A protein surface made of β-strands and their connecting loops poses a mixed chemical problem: a binder has to cover nonpolar side chains without depriving nearby charges and backbone groups of hydrogen bonds. The site considered here, on a GreA/GreB family elongation factor from Pseudomonadota, was such a surface, with leucines, valines and a cysteine lying among several glutamates.

Target sequence: MKIDKSEILALMIEQLRADLATLEQAVAIARDTATHSDCLGSSKYETMGLEASYLAQGQGTRLLEVERSLEYFKRLTLVEPSSPVISLSSLVLLNNVEGECQLLWLAPEAGGLKIQYGELIITVITPRSPLGRALIGKAEGDGFEITIAGKDRSYEVSAVC

The starting design was a minibinder of 63 residues that met this site with two helices and the loop between them.

Starting sequence: SEEKEAFERFKRIFSKVLKKNKGYPALNKLFFEANLKKFKKRFGEDSPAVKEMEKMLEEYFPQ

All structures and binding outcomes described here were computed, and none was measured. Each candidate was made from the parent sequence, meaning the best design up to that point, and its substitutions were carried forward only if it ranked higher.

## Candidate 1: L27F

With L27F, the binder was predicted to bind the target less well. Leu27, on the binder's second helix, had rested against target Cys101 and Leu120. Phenylalanine also reached target Leu93, Gln102 and Leu103, but binder Lys38 lost its hydrogen bond to the backbone of target Ser158. The larger ring may have shifted the helix, so touching more residues did not necessarily mean fitting better.

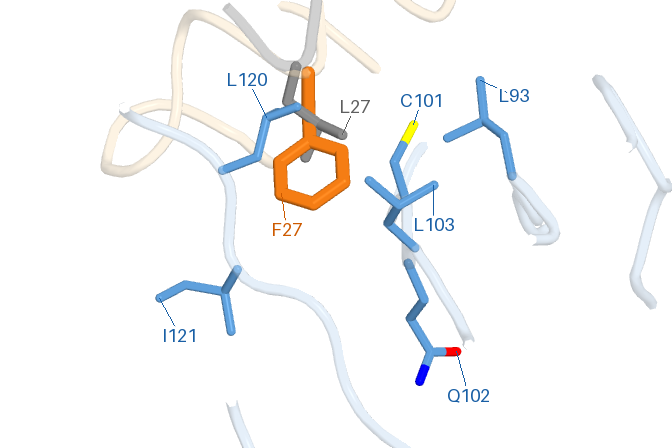
L27F is shown with the old side chain in gray, the new one in orange, and target residues including Leu93, Cys101, Leu103 and Leu120 in blue. Only one of the repeated predictions is pictured each time, with dashes for its possible hydrogen bonds; some don't hold up in repeat predictions, and the text doesn't count them.

## Candidate 2: I13L/L30W

I13L/L30W was expected to leave affinity about the same. Binder Trp30 kept the leucine's contacts with target Leu93 and Leu103 and added Met1, Ile3, Ala159 and Cys161. Binder Leu13 only grazed target Val97, where isoleucine had packed, and binder Lys38 exchanged its backbone hydrogen bond for a salt bridge with target Glu156. Gains and losses may have cancelled.

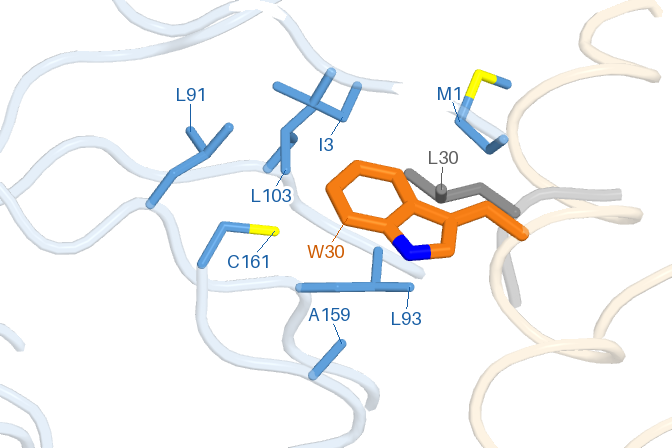
L30W is shown among target Met1, Ile3, Leu93, Leu103, Ala159 and Cys161.

## Candidate 3: K16R/V17S

Variant K16R/V17S, modelled against the target, showed no real change in affinity. Like lysine, binder Arg16 hydrogen-bonded to the backbone of target Val97 and lay against Glu98. Binder Ser17 still touched target Gly99 but no longer Cys101. Elsewhere, target Ser158 gained contact with binder Ala34 and lost its bond to Lys38. Position 17 apparently tolerated a small polar residue.

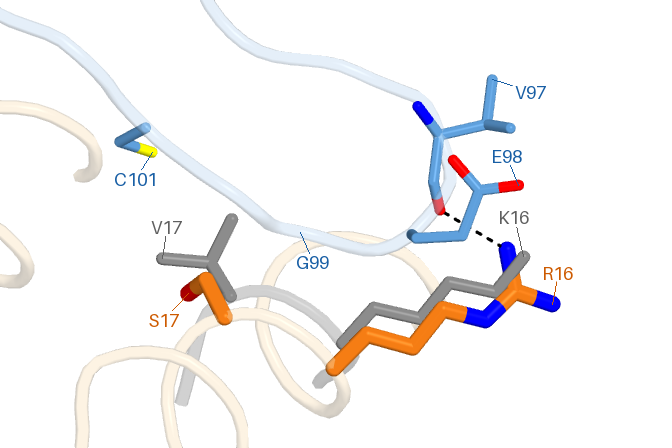
K16R/V17S is shown beside target Val97, Glu98, Gly99 and Cys101.

## Candidate 4: K20H/F31I

Relative to the parent sequence, K20H/F31I sharply lowered predicted affinity. Binder Lys20 had lain along target Glu98 and Gly99, while binder Phe31 had covered target Asn95, Cys101 and Ser158. The variant yielded no reliable bound structure. A short, β-branched isoleucine may be unable to span the strands as a flat ring can, but neither substitution was tested alone.

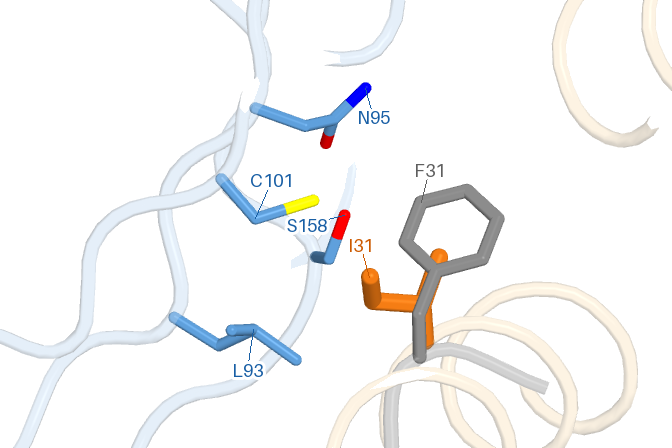
F31I is shown with target Leu93, Asn95, Cys101 and Ser158.

## Candidate 5: V17L/F31M

For V17L/F31M, computed affinity was far lower than for the parent sequence. Binder Val17 and Phe31 had converged on target Cys101 from different helices, and their replacements could not be placed with confidence. This second loss without Phe31 suggested that its ring mattered, although the larger Leu17 could also have caused crowding.

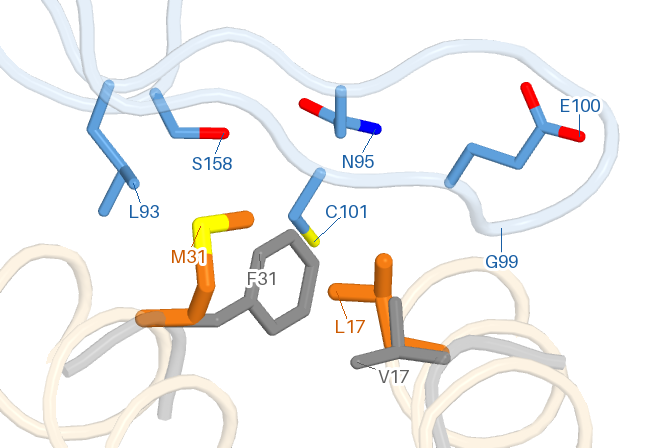
V17L/F31M is shown with target Asn95, Gly99, Cys101 and Ser158.

## Candidate 6: N21L/P25S

With N21L/P25S, the binder was predicted to bind much worse. Asn21, in the binder's loop, had hydrogen-bonded to the backbone of target Gly99, whereas binder Pro25 had only brushed target Glu119. No dependable complex emerged. Leucine's side chain cannot form hydrogen bonds, which offered one explanation, and removing proline might also have loosened the start of the second helix.

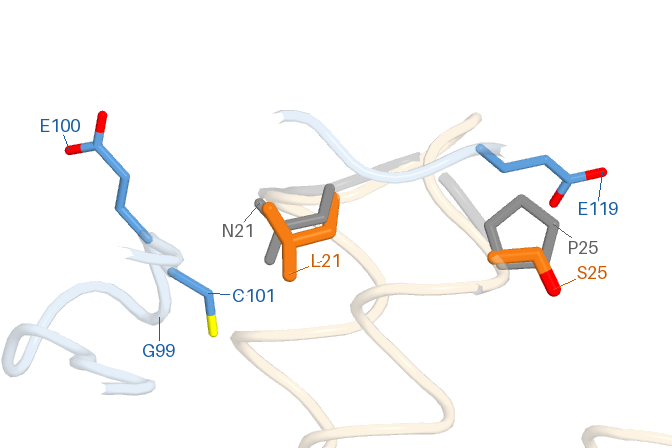
N21L/P25S is laid onto the parent's pose near target Gly99, Glu100, Cys101 and Glu119.

## Candidate 7: K16Y/L27W

K16Y/L27W was expected to reduce affinity greatly. The binding arrangement became uncertain, leaving only the old contacts to interpret. Tyrosine removed the binder's positive charge beside target Glu98, and tryptophan added bulk where binder Leu27 had met target Cys101 and Leu120. Crowding would agree with the L27F result, though either substitution could have contributed.

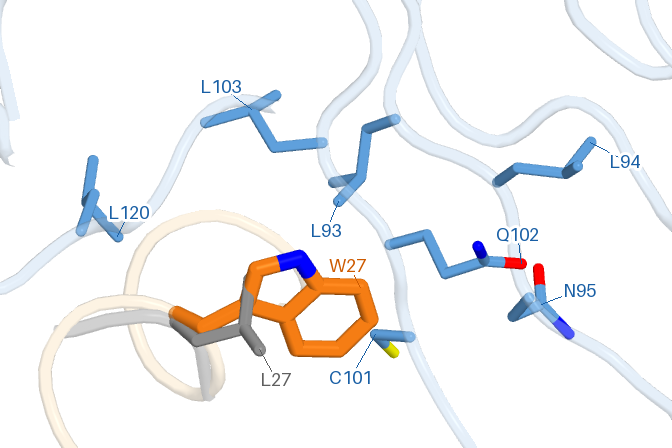
L27W is overlaid on the parent's pose among target Leu93, Cys101, Leu103 and Leu120.

## Candidate 8: V17Y/L30W

Variant V17Y/L30W showed a large loss in modelled affinity, with no well-defined docking. Because Trp30 had been tolerated in candidate 2, suspicion fell on Tyr17. Binder Val17 had sat against target Gly99 and Cys101. Contact with glycine means lying close to the backbone, which probably left little room for an aromatic ring.

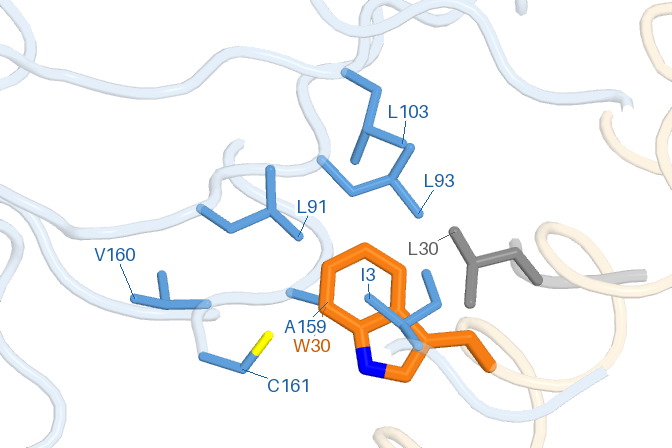
L30W is shown near target Ile3, Leu93, Leu103 and Ala159.

## Candidate 9: N21L/A34N

With the parent sequence as the baseline, N21L/A34N lowered predicted affinity severely, and the binder found no convincing placement. Binder Ala34 had made only glancing contact with target Leu93, Ser158 and Ala159. The substitution shared with candidate 6 pointed to the lost hydrogen bond to target Gly99, but a poorly accommodated Asn34 remained possible.

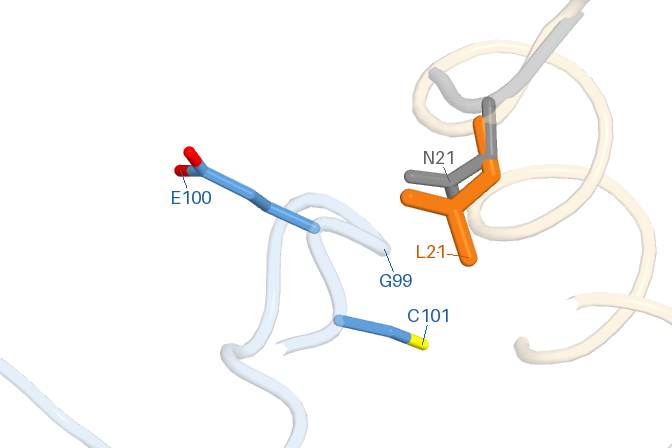
N21L is superimposed on the parent's pose beside target Gly99, Glu100 and Cys101.

## Candidate 10: R9Y

For R9Y, computed affinity was similar to that of the parent sequence. Arg9, on the binder's first helix, had made no lasting contact, whereas tyrosine formed a hydrogen bond to target Glu156. An exposed hydrogen bond often gains little because it replaces bonds to water, which may have been the case here.

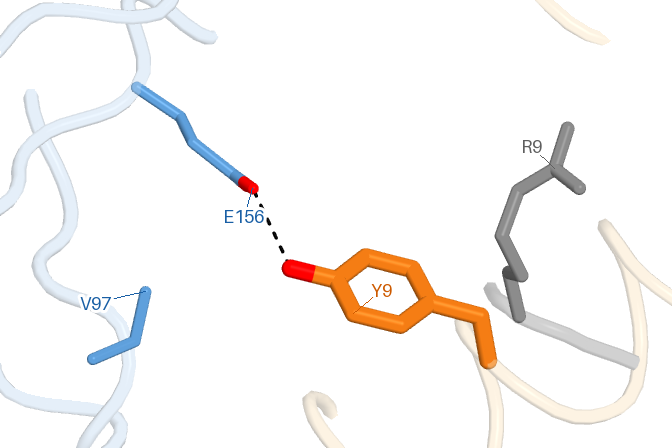
R9Y is shown with target Val97 and Glu156.

## Candidate 11: P25R/L27F

With P25R/L27F, the binder was predicted to bind far less well. Arginine at binder position 25 could in principle have paired with nearby target Glu119, but no trustworthy complex was obtained. Since L27F alone had been less damaging, replacing Pro25 probably added to the harm, perhaps by relaxing the turn into the second helix.

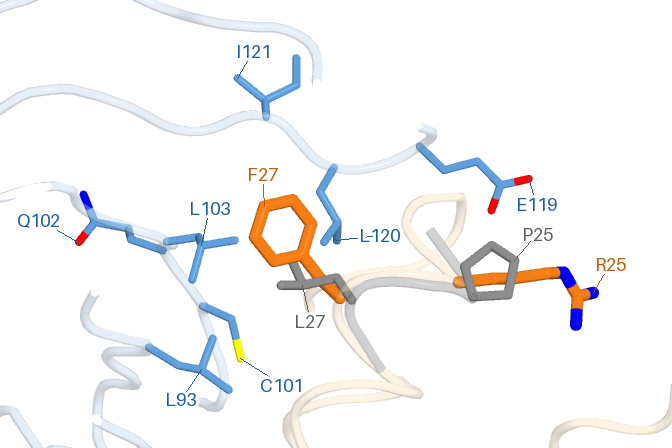
P25R/L27F is shown with target Cys101, Leu103, Glu119 and Leu120.

## Candidate 12: L30F

L30F was expected to leave affinity essentially intact. Binder Phe30 stayed on target Leu93 and Leu103 and extended to Met1 and Ile3, while binder Lys38 lost its bond to the backbone of target Ser158. As in candidate 2, this nonpolar patch appeared to accept a larger side chain without rewarding it.

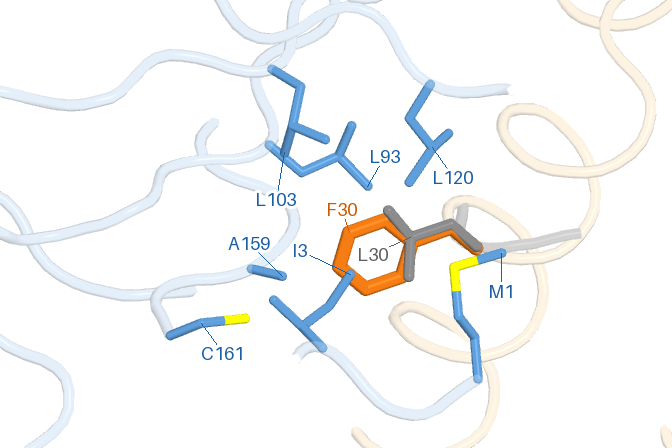
L30F is shown among target Met1, Ile3, Leu93 and Leu103.

## Candidate 13: S15L/A34K

Variant S15L/A34K, modelled against the target, suffered a large loss in affinity. Binder position 15 made no stable contact before or after. Binder Lys34 pressed against target Leu93 and Ala159, which alanine had scarcely reached, and Leu93 switched partners from binder Leu30 to Phe31. A long, charged side chain may have disrupted this nonpolar packing, though an indirect effect of Leu15 was not excluded.

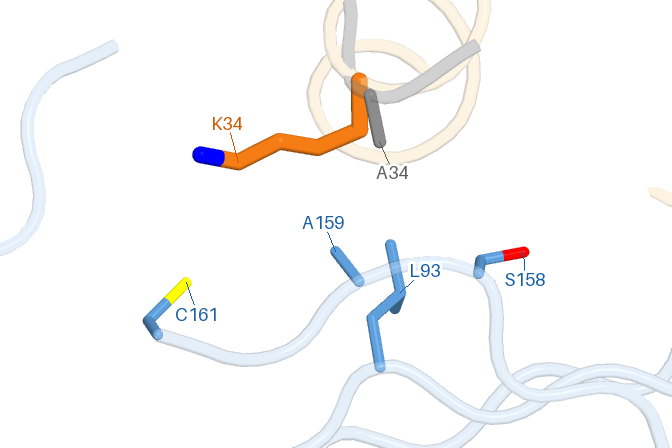
A34K is shown beside target Leu93, Ser158, Ala159 and Cys161.

## Candidate 14: K20L/L27V

Compared with the parent sequence, K20L/L27V greatly lowered predicted affinity. Binder Leu20 touched target Gly99 and Glu100, where lysine had touched Glu98 and Gly99, and binder Val27 retained target Cys101 and Leu120. Binder Lys16 gained a salt bridge with target Glu98, but binder Asn21 lost its backbone partner, Gly99. That missing hydrogen bond, the lost charge beside the glutamates and the shorter reach of valine were all plausible causes.

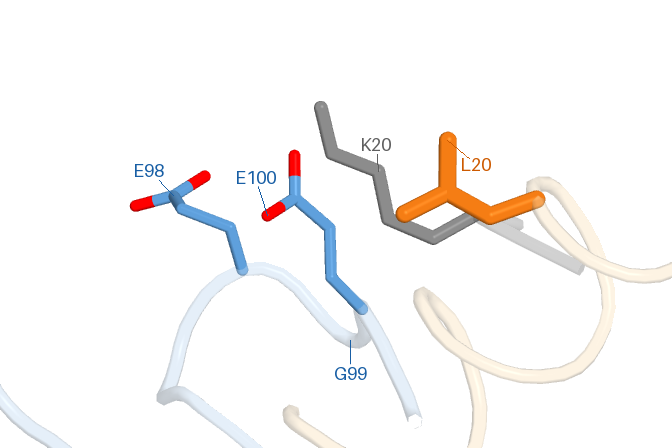
K20L is shown with target Glu98, Gly99 and Glu100.

## Candidate 15: R9Y/N21H

For R9Y/N21H, computed affinity was higher, and this candidate replaced the starting design as the parent sequence. Binder His21 kept a hydrogen bond to the backbone of target Gly99, added one to that of Cys101, and lay against Glu100 and Cys101. Binder Tyr9 bonded to and rested on target Glu156. Binder Lys20 gained a salt bridge with target Glu100, while Lys38 lost its bond to target Ser158.

Because R9Y alone had been neutral, histidine probably supplied the gain, possibly with help from tyrosine. Its ring can both donate and accept hydrogen bonds while offering a flat packing surface, a useful combination against exposed strand backbone.

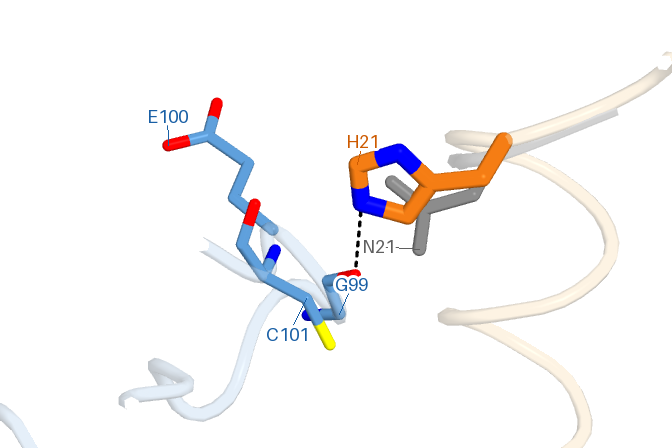
N21H is shown beside target Gly99, Glu100 and Cys101.

## Candidate 16: I13F/K38L

With I13F/K38L, the binder was predicted to bind much worse than the new parent sequence. Binder Ile13 had leaned on target Val97, while binder Lys38 had only skimmed target Val157 and Ser158. The variant's position on the target was unresolved. Phenylalanine may have been too bulky beside the Val97 loop, but this pair alone could not establish that.

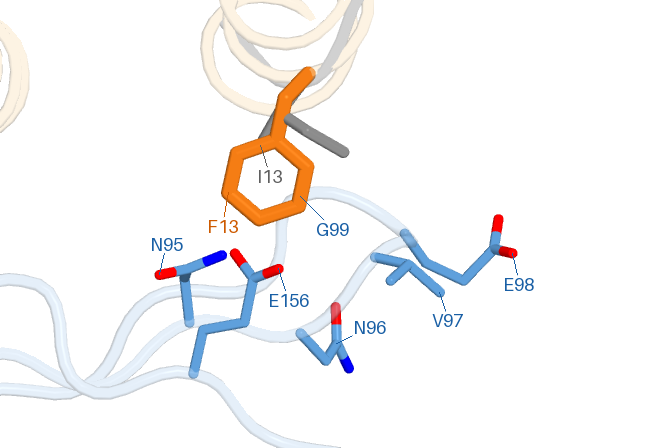
I13F is laid onto the parent's pose near target Asn95, Val97, Gly99 and Glu156.

## Candidate 17: H21I/L30F

H21I/L30F was expected to weaken binding substantially, and it gave no reliable complex. L30F had been neutral in the starting design, making Ile21 the likelier cause. Its side chain could not replace histidine's hydrogen bonds to the backbone of target Gly99 and Cys101, an interpretation consistent with both candidates carrying N21L.

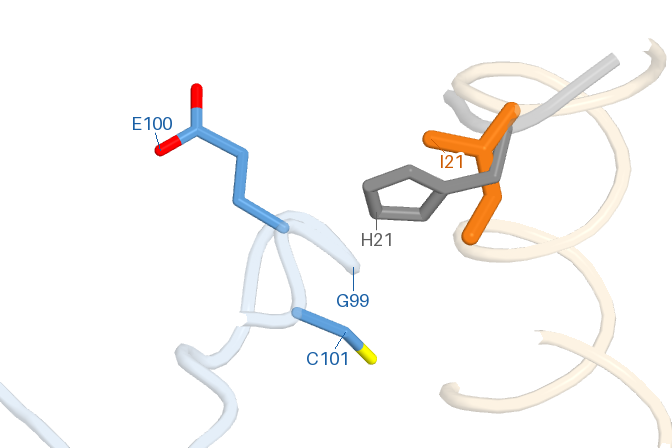
H21I is overlaid on the parent's pose beside target Gly99, Glu100 and Cys101.

## Candidate 18: Y24E

Variant Y24E showed a gain in modelled affinity and became the parent sequence. Neither residue at this binder loop position made steady contact with the target, and binder His21 actually lost its hydrogen bond to target Gly99 and its contact with Glu100. The contacts therefore did not explain the improvement.

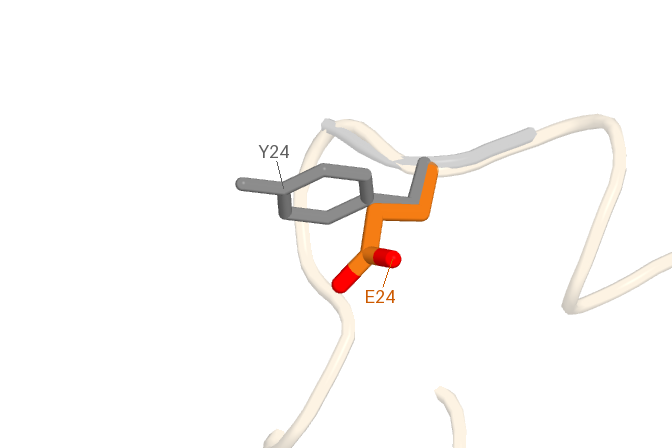
Y24E is shown with no target residue close enough to be drawn.

## Candidate 19: Y9H/K38L

With the parent sequence as the baseline, Y9H/K38L raised predicted affinity, and both substitutions were kept. Binder His9 preserved tyrosine's hydrogen bond and packing with target Glu156. Binder Leu38 settled against target Glu140, Gly141 and Ser158, a region lysine had hardly engaged. Binder Asn35 gained a hydrogen bond to target Ser158, while binder Val17 lost contact with target Cys101.

Leucine may have seated the second helix more closely, although neither substitution was isolated. Its presence here also made I13F the likelier problem in candidate 16.

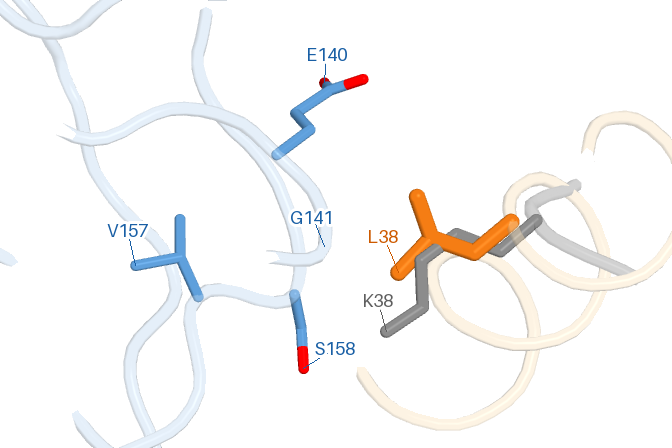
K38L is shown with target Glu140, Gly141, Val157 and Ser158.

## The final design

Candidate 19 was the best of the series. It differed from the starting design by R9H/N21H/Y24E/K38L and was predicted to bind far better, with a confidently modelled interface.

Final sequence: SEEKEAFEHFKRIFSKVLKKHKGEPALNKLFFEANLKLFKKRFGEDSPAVKEMEKMLEEYFPQ

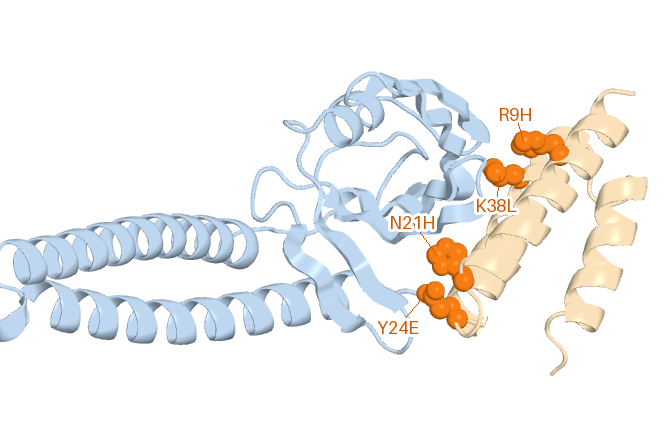
The whole final complex is shown with the target in pale blue, the binder in pale orange, and side chains that differ from the start as orange spheres.

## What the predictions favored

The predictions favored polar contacts along the target segment from Val97 to Cys101. Binder position 21 needed a hydrogen-bonding side chain, with histidine the best supported. Lysine or arginine at 16 and lysine at 20 suited the neighboring glutamates, while isoleucine at 13 and a small residue at 17 fitted close to the target.

Nonpolar packing rested on binder Ala26, Leu27, Leu30 and Phe31, which covered the target's leucines and Cys101. Position 30 accepted aromatic rings without clear benefit, whereas 27 did best with leucine. At the edges, the best design placed His9 at target Glu156, Asn35 and Leu38 at target Ser158, and Glu24 away from any steady contact.

The predictions argued against aliphatic residues at binder position 21, extra bulk at 13, 17, 27 or 34, and replacing Lys20, Pro25 or Phe31, although most of these warnings came from paired substitutions. Overall, they favored side chains sized to the available space and able to satisfy the target's exposed backbone.